Interviewer: The target is a Uma2 family endonuclease: MPHFFSDTGPKFRTYAAAGIPVYVLIDRHTKTAHCYTDPVLPGDDPTEACYQTDEKVNLGDPLPLPAPYPTLDTAPFRGD

The starting antibody Fv, numbered sequentially along each chain, is: VH: EVQLVQSGAEVKKPGESLKISCKGSGYTFTSHGIHWVRQAPGQRLEWMGSINTKSGAPAYNQKFKDRFVFSLDTSVSTAYLQISSLKAEDTAVYYCARLSFTSFNYWGQGTTVTVSS VL: DIQMTQSPSSVSASVGDRVTITCSASQGIDSYLNWYQQKPGKAPKLLIYHASYLQSGVPSRFSGSGSGTDFTLTISSLQPEDFATYYCQYNYYYPYTFGGGTKLEIK

Structure prediction before any mutation:
Amino acid sequence: MPHFFSDTGPKFRTYAAAGIPVYVLIDRHTKTAHCYTDPVLPGDDPTEACYQTDEKVNLGDPLPLPAPYPTLDTAPFRGD
Amino acid sequence: EVQLVQSGAEVKKPGESLKISCKGSGYTFTSHGIHWVRQAPGQRLEWMGSINTKSGAPAYNQKFKDRFVFSLDTSVSTAYLQISSLKAEDTAVYYCARLSFTSFNYWGQGTTVTVSS
Amino acid sequence: DIQMTQSPSSVSASVGDRVTITCSASQGIDSYLNWYQQKPGKAPKLLIYHASYLQSGVPSRFSGSGSGTDFTLTISSLQPEDFATYYCQYNYYYPYTFGGGTKLEIK
Repeated sequence: MPHFFSDTGPKFRTYAAAGIPVYVLIDRHTKTAHCYTDPVLPGDDPTEACYQTDEKVNLGDPLPLPAPYPTLDTAPFRGD
Repeated sequence: EVQLVQSGAEVKKPGESLKISCKGSGYTFTSHGIHWVRQAPGQRLEWMGSINTKSGAPAYNQKFKDRFVFSLDTSVSTAYLQISSLKAEDTAVYYCARLSFTSFNYWGQGTTVTVSS
Repeated sequence: DIQMTQSPSSVSASVGDRVTITCSASQGIDSYLNWYQQKPGKAPKLLIYHASYLQSGVPSRFSGSGSGTDFTLTISSLQPEDFATYYCQYNYYYPYTFGGGTKLEIK
């Protein structure tokens, strides 16, 4: 199950450190939607955990997700 | 189109060093990590590790933590694999690869490295 | 680390045959498994991702099935261009690991 959030706060690092394979973020500051994959825990340091892959679109565009998840309609998140 | 283009074949002697390049094009280079995969003659593919192309942080398979260094030059959309103190057992084809989501959909053409006396 | 065991290590078959290749994980990996085809002198090519999803541009005679520990790649009607080595790959937590490969030879 992908996780849906509005920014890259503590959950980005926590989910990457836990190895959550797909993390979806709606970033209202940049007006983009992201599908983060490829989580990594450099040196076993959770403060350095990150996703190595960022498949992104502008809000309003469909965001493809990996199997088994359907493409995400991002139009509801545009804010205008 | 997404492409990964690697530097050419290398013939080296034991104890020497080399640096393989992998240039990405057709996508935002810093949005996808670069992974390195080795294949010795007649053997399986081995995942060596990856490098975060935004931060430059590497993650190594423990088997390859010694003598193998991943690096970047993002100004030219290029990742590097450096191998020092070459041994005959380093003879292999070295691939760079990029994920599409969770799968290696894009591969470099491979760089053949031969280490012999 | 997850170990991937493929069988058979090689198979010889005729054009038109149905070919089945198996891959076993050392522990449950849900459906976090890909299949690749590699021809001599070439980089691997993705065929199947997430155990059963066909990559775009791959002929429909290829299919994948399985979950947990046991996975299967099937070619429903073998063609001459299918001569290659096939690898499964675990892709959830680092390290990613590949199976030993199955070399498919056309009789």

Where do they meet?

Designer: The heavy chain lies along target strand residues Q52 to E55 and reaches T37, D38 and the P64 to P66 loop. The light chain covers target G19, P21, D38, V40, A67 and P68. All structures and binding effects here are computed, not measured.

Interviewer: Is a variant with heavy-chain L99I and F101G plus light-chain Y96F predicted to bind more tightly than the starting design?

Designer: No, predicted binding is weaker, with no reliable pose. Glycine removes the CDR-H3 ring lying against target C35, E55 and P64 to P66. Light-chain F96 lacks the hydroxyl that bonded to target D38, which heavy-chain L99 also touched. Any of these could matter.

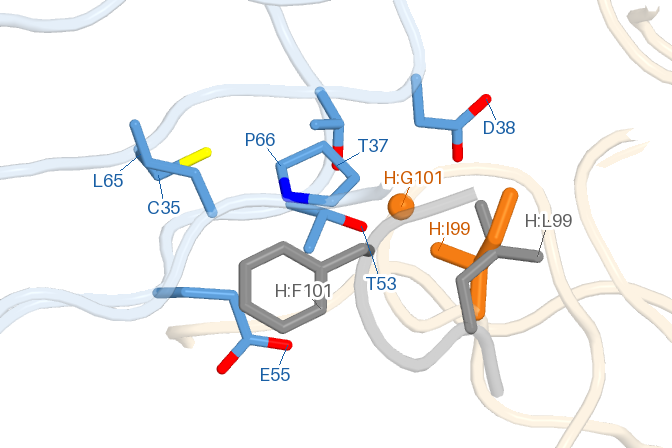
Heavy-chain F101G and L99I overlaid on the earlier pose near target D38, E55 and P66, with old side chains gray, new ones orange and target residues blue. Throughout, dashed lines are the polar contacts of just the one model drawn; only those that persist from model to model count as bonds in the text.

Interviewer: True or false: heavy-chain S50G with light-chain Y53H and Y92K would favor binding.

Designer: False; it is predicted to disfavor binding, and the placement is uncertain. Heavy-chain S50 hydrogen-bonded to target Q52, which glycine's missing side chain cannot do. The tyrosines covered target A67, P68 and P21, surfaces that may suit polar replacements less.

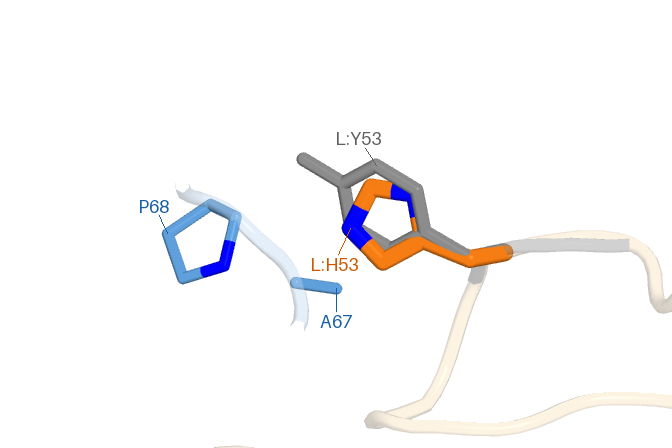
Light-chain Y53H beside target A67 and P68.

Interviewer: Should I expect heavy-chain F101Q alone to leave binding intact, or change it?

Designer: Expect a change for the worse, with no dependable pose. In this setting, polar glutamine apparently cannot replace the ring against target L65 and P66.

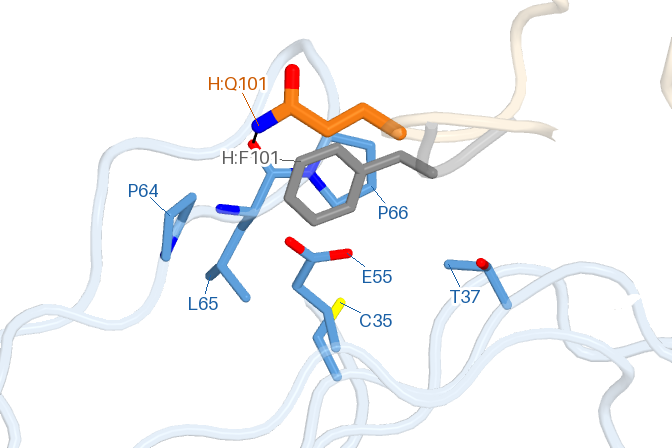
Heavy-chain F101Q near target E55, L65 and P66.

Interviewer: Would heavy-chain I51L and F101L with light-chain Y53M be expected to bind less well?

Designer: Yes, predicted binding is weaker, and the placement is unresolved. Heavy-chain I51 only grazed target Q52, so losing the rings against the target's P64 to P68 stretch seems the likelier cause.

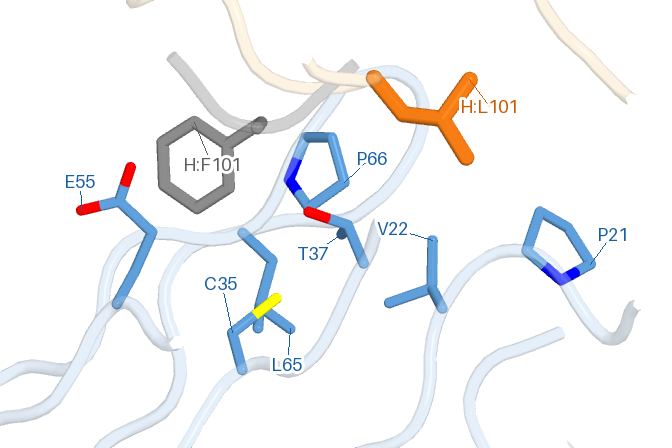
Heavy-chain F101L overlaid on the earlier pose near target C35, L65 and P66.

Interviewer: Is heavy-chain H32Y predicted to bind more tightly than the running best?

Designer: Yes, it is predicted to, and becomes the running best. In CDR-H1, tyrosine touches target T53 and E55 and hydrogen-bonds to E55, just as histidine did. Heavy-chain R98 loses its salt bridge to E55, so the contacts don't explain the gain.

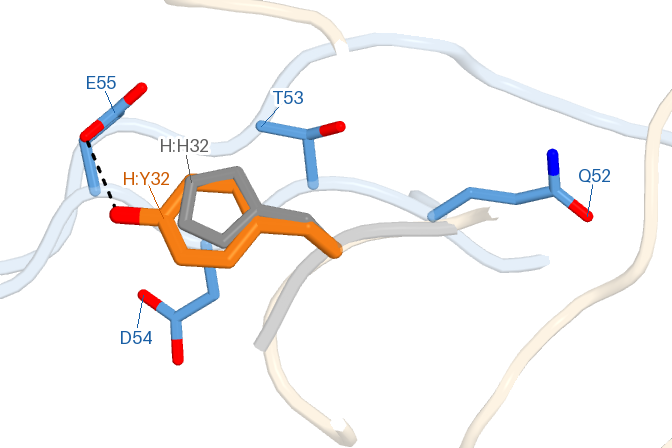
Heavy-chain H32Y beside target T53 and E55.

Interviewer: True or false: adding heavy-chain N52H, F101Q and T102Y would favor binding.

Designer: True in the model, and all three carry forward. In CDR-H2, H52 reaches target C50 and bonds to the Y51 backbone. Q101 stays against target L65 and P66 and bonds to the P64 backbone. Where threonine touched only target T37, Y102 adds P21, D38 and P39. F101Q fared worse alone, so its new neighbors probably matter.

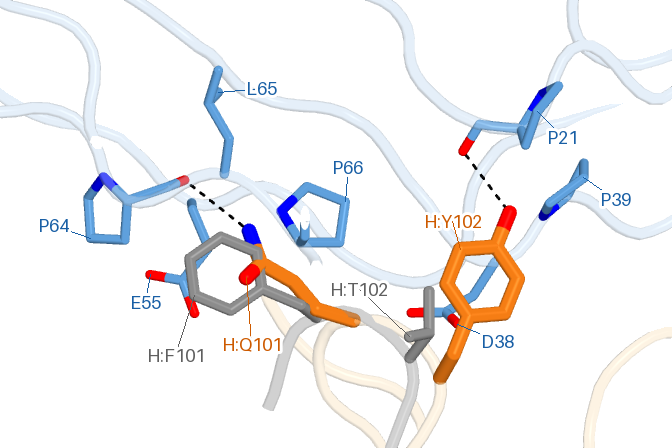
Heavy-chain F101Q and T102Y among target P21, D38, P39 and P66.

Interviewer: Should I expect heavy-chain S55L to change binding?

Designer: Expect it to stay about the same, so the running best stands. Serine had no lasting contact. Leucine reaches target C50, but heavy-chain S31 and L99 lose some packing, perhaps offsetting that.

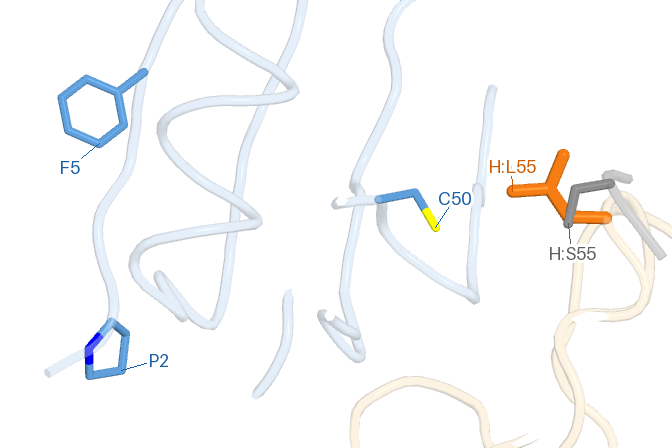
Heavy-chain S55L near target C50.

Interviewer: Would the variant with heavy-chain S31R, K54M and S100H be expected to bind less well?

Designer: Yes, predicted binding is much weaker. R31 keeps the backbone bond to target D54 but brings positive charge near target K56, a plausible repulsion. Heavy-chain position 54 stays out of contact, and H100 bonds to target E55 as serine did, though heavy-chain Y32 and Q101 lose packing there.

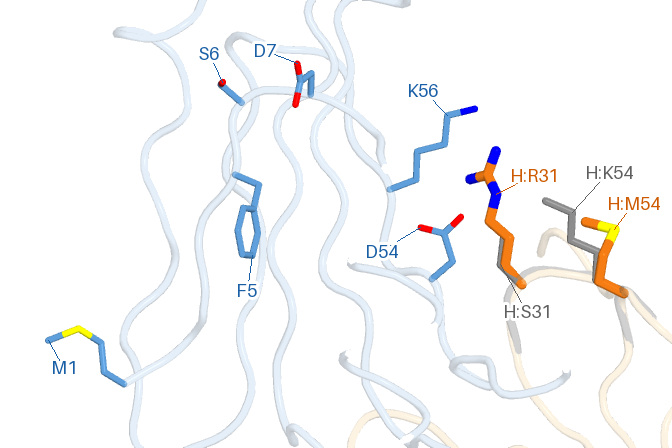
Heavy-chain S31R and K54M with target D54 and K56.

Interviewer: Is light-chain Y53R predicted to bind more tightly than the running best?

Designer: No, computed binding is far weaker. This CDR-L2 tyrosine rested on target A67 and P68, whereas arginine keeps only A67. A flexible, charged side chain seems a poor substitute for a ring against proline.

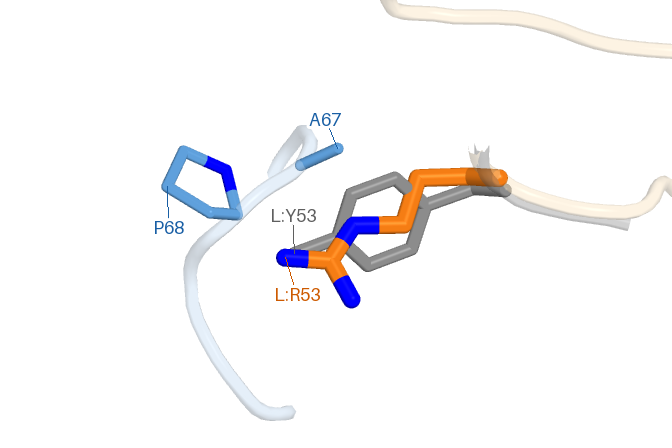
Light-chain Y53R beside target A67 and P68.

Interviewer: True or false: heavy-chain L99H with light-chain Y53L and Y92R would favor binding.

Designer: False; it is predicted to disfavor binding strongly. H99 gains a hydrogen bond to target D38 but leaves Q52. L53 merely brushes target A67, and R92 gives up tyrosine's contacts with target G19 and P21. The lost aromatic packing may outweigh the new bond.

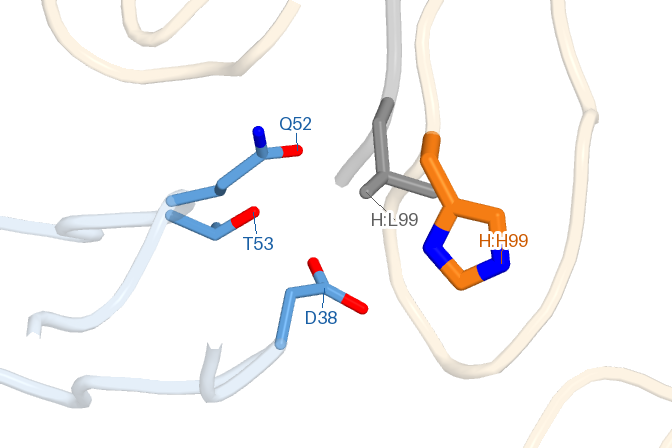
Heavy-chain L99H near target D38, Q52 and T53.

Interviewer: Should I expect heavy-chain Y102K with light-chain Y53R and Y94W to change binding?

Designer: Yes, expect it to be much worse, with no credible pose. The edits remove the ring against target P21 and P39, and the hydroxyl by which light-chain Y94 bonded to target Q52. Y53R was already damaging alone, so the others' share is unclear.

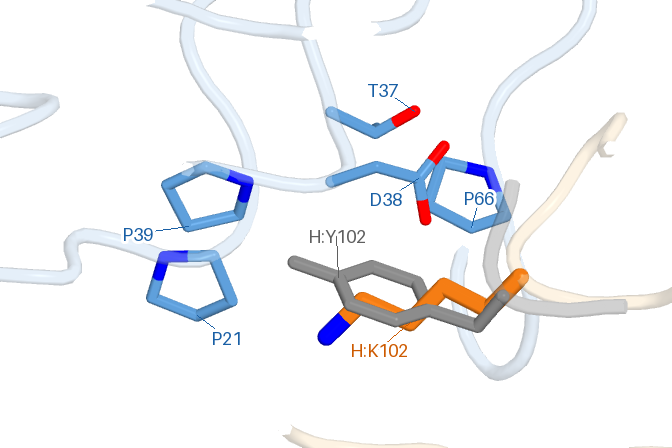
Heavy-chain Y102K overlaid on the earlier pose near target P21, D38 and P39.

Interviewer: Would heavy-chain T53I plus light-chain Y49W and Y53L be expected to bind less well?

Designer: Yes, modelled binding is far weaker, and the complex is uncertain. Heavy-chain T53 had no stable contact, while both tyrosines met target A67. Tryptophan may crowd that spot as leucine removes the ring over P68.

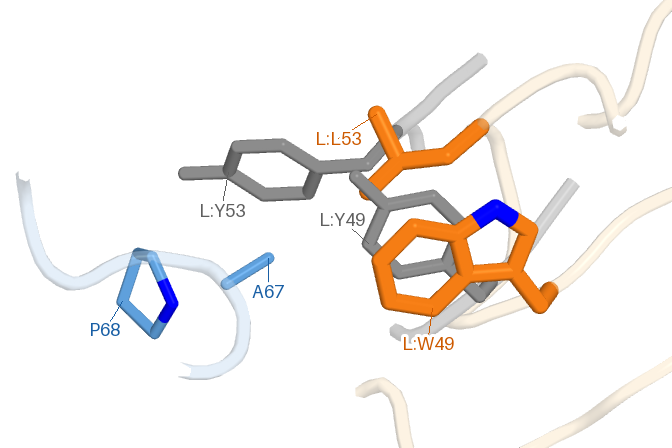
Light-chain Y53L and Y49W beside target A67 and P68.

Interviewer: Is the variant with heavy-chain G33N, L99I and Y102W predicted to bind more tightly?

Designer: No, predicted binding falls sharply, with no settled placement. G33 pairs backbone to backbone with target Q52, possibly leaving little room for a side chain. Isoleucine's branching and tryptophan's bulk could also disturb the fit around target D38.

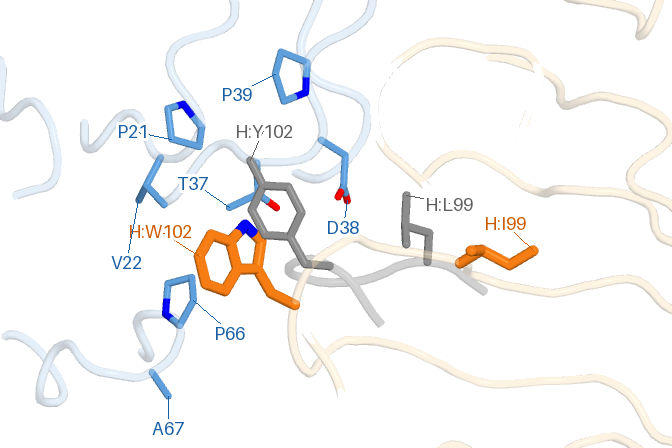
Heavy-chain Y102W and L99I near target P21, D38 and P39.

Interviewer: True or false: heavy-chain Y32H, S55L and Y102N would favor binding.

Designer: True, as predicted, making this the running best. The restored H32 keeps the bond to target E55, and L55 skims target C50. N102 sits against target T37 and P66, giving up tyrosine's wider reach. Meanwhile, heavy-chain H35 and S50 regain bonds to target D38 and Q52 respectively. The interface may be settling better, but no single edit can be credited.

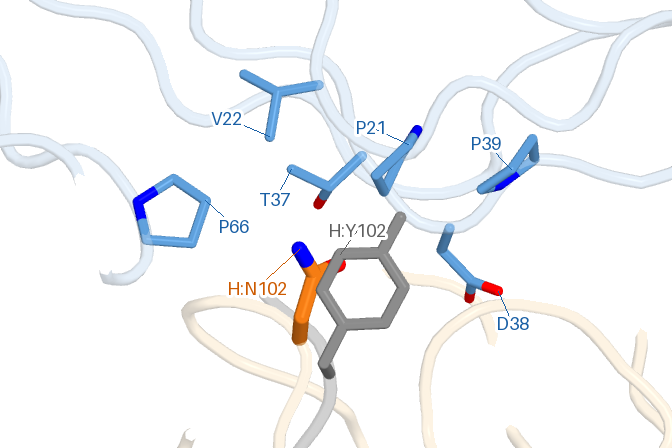
Heavy-chain Y102N near target T37 and P66.

Interviewer: Should I expect heavy-chain G33R, L99R and Q101F to leave binding intact?

Designer: No, expect a large change for the worse, without a trustworthy pose. Arginines may crowd the close fit at target Q52 and D38, despite D38's opposite charge. Phenylalanine also lacks the amide available to Q101 for bonding to target E55.

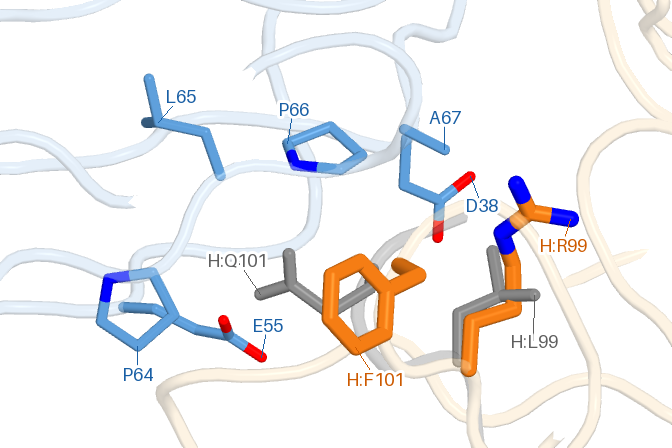
Heavy-chain Q101F and L99R overlaid on the earlier pose near target D38, E55 and P66.

Interviewer: Would heavy-chain P58V and A59G with light-chain Y53V be expected to bind less well?

Designer: Yes, computed binding is weaker. Heavy-chain position 58 stays marginal, near target P42 and G43, while glycine loosens alanine's contact with target V40. V53 no longer holds target A67 or P68, and heavy-chain Q101 loses E55, L65 and P66. The smaller side chains plausibly leave gaps.

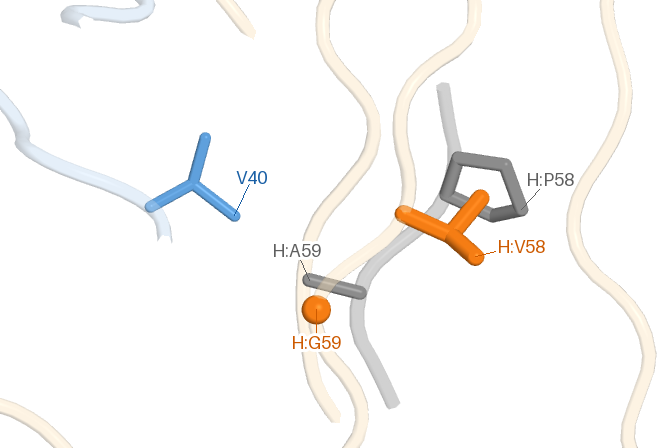
Heavy-chain P58V and A59G near target V40.

Interviewer: Which design is best overall?

Designer: The one carrying heavy-chain N52H, S55L, F101Q and T102N, with H32 back as it began. It has a confidently modelled interface and is predicted to bind far better than the start: VH: EVQLVQSGAEVKKPGESLKISCKGSGYTFTSHGIHWVRQAPGQRLEWMGSIHTKLGAPAYNQKFKDRFVFSLDTSVSTAYLQISSLKAEDTAVYYCARLSQNSFNYWGQGTTVTVSS VL: DIQMTQSPSSVSASVGDRVTITCSASQGIDSYLNWYQQKPGKAPKLLIYHASYLQSGVPSRFSGSGSGTDFTLTISSLQPEDFATYYCQYNYYYPYTFGGGTKLEIK

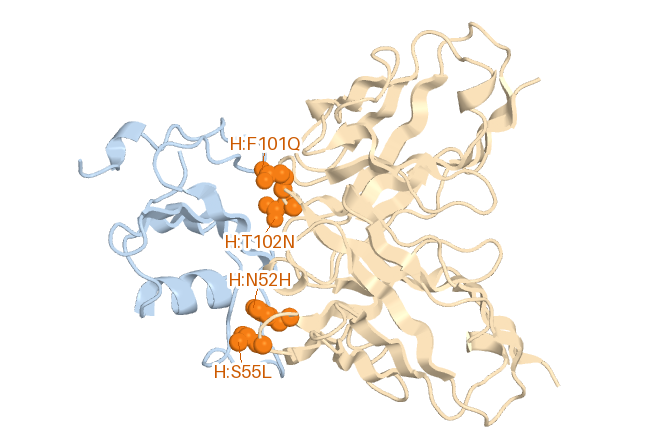
The final complex, target pale blue and binder pale orange, with side chains that differ from the start as orange spheres.

Interviewer: What does this target want from a binder?

Designer: The predictions favor backbone pairing of heavy-chain S31 and G33 with target D54 and Q52, supported by heavy-chain S50 and H52. They favor hydrogen-bonding partners for the acidic residues: heavy-chain H35 and light-chain Y96 for target D38, and histidine or tyrosine at heavy-chain 32 for target E55. At heavy-chain 101, glutamine serves alongside H52 and either tyrosine or asparagine at 102, but not as a lone edit.

For nonpolar surfaces, they favor heavy-chain L99 beside target D38, heavy-chain A59 at target V40, and light-chain tyrosines: Y92 on target P21, Y94 on V40, and Y49 and Y53 around A67 and P68. The clearest warning is against replacing light-chain Y53, especially with arginine. Evidence from combined edits also argues against side chains at heavy-chain 33 and positive charge near target K56.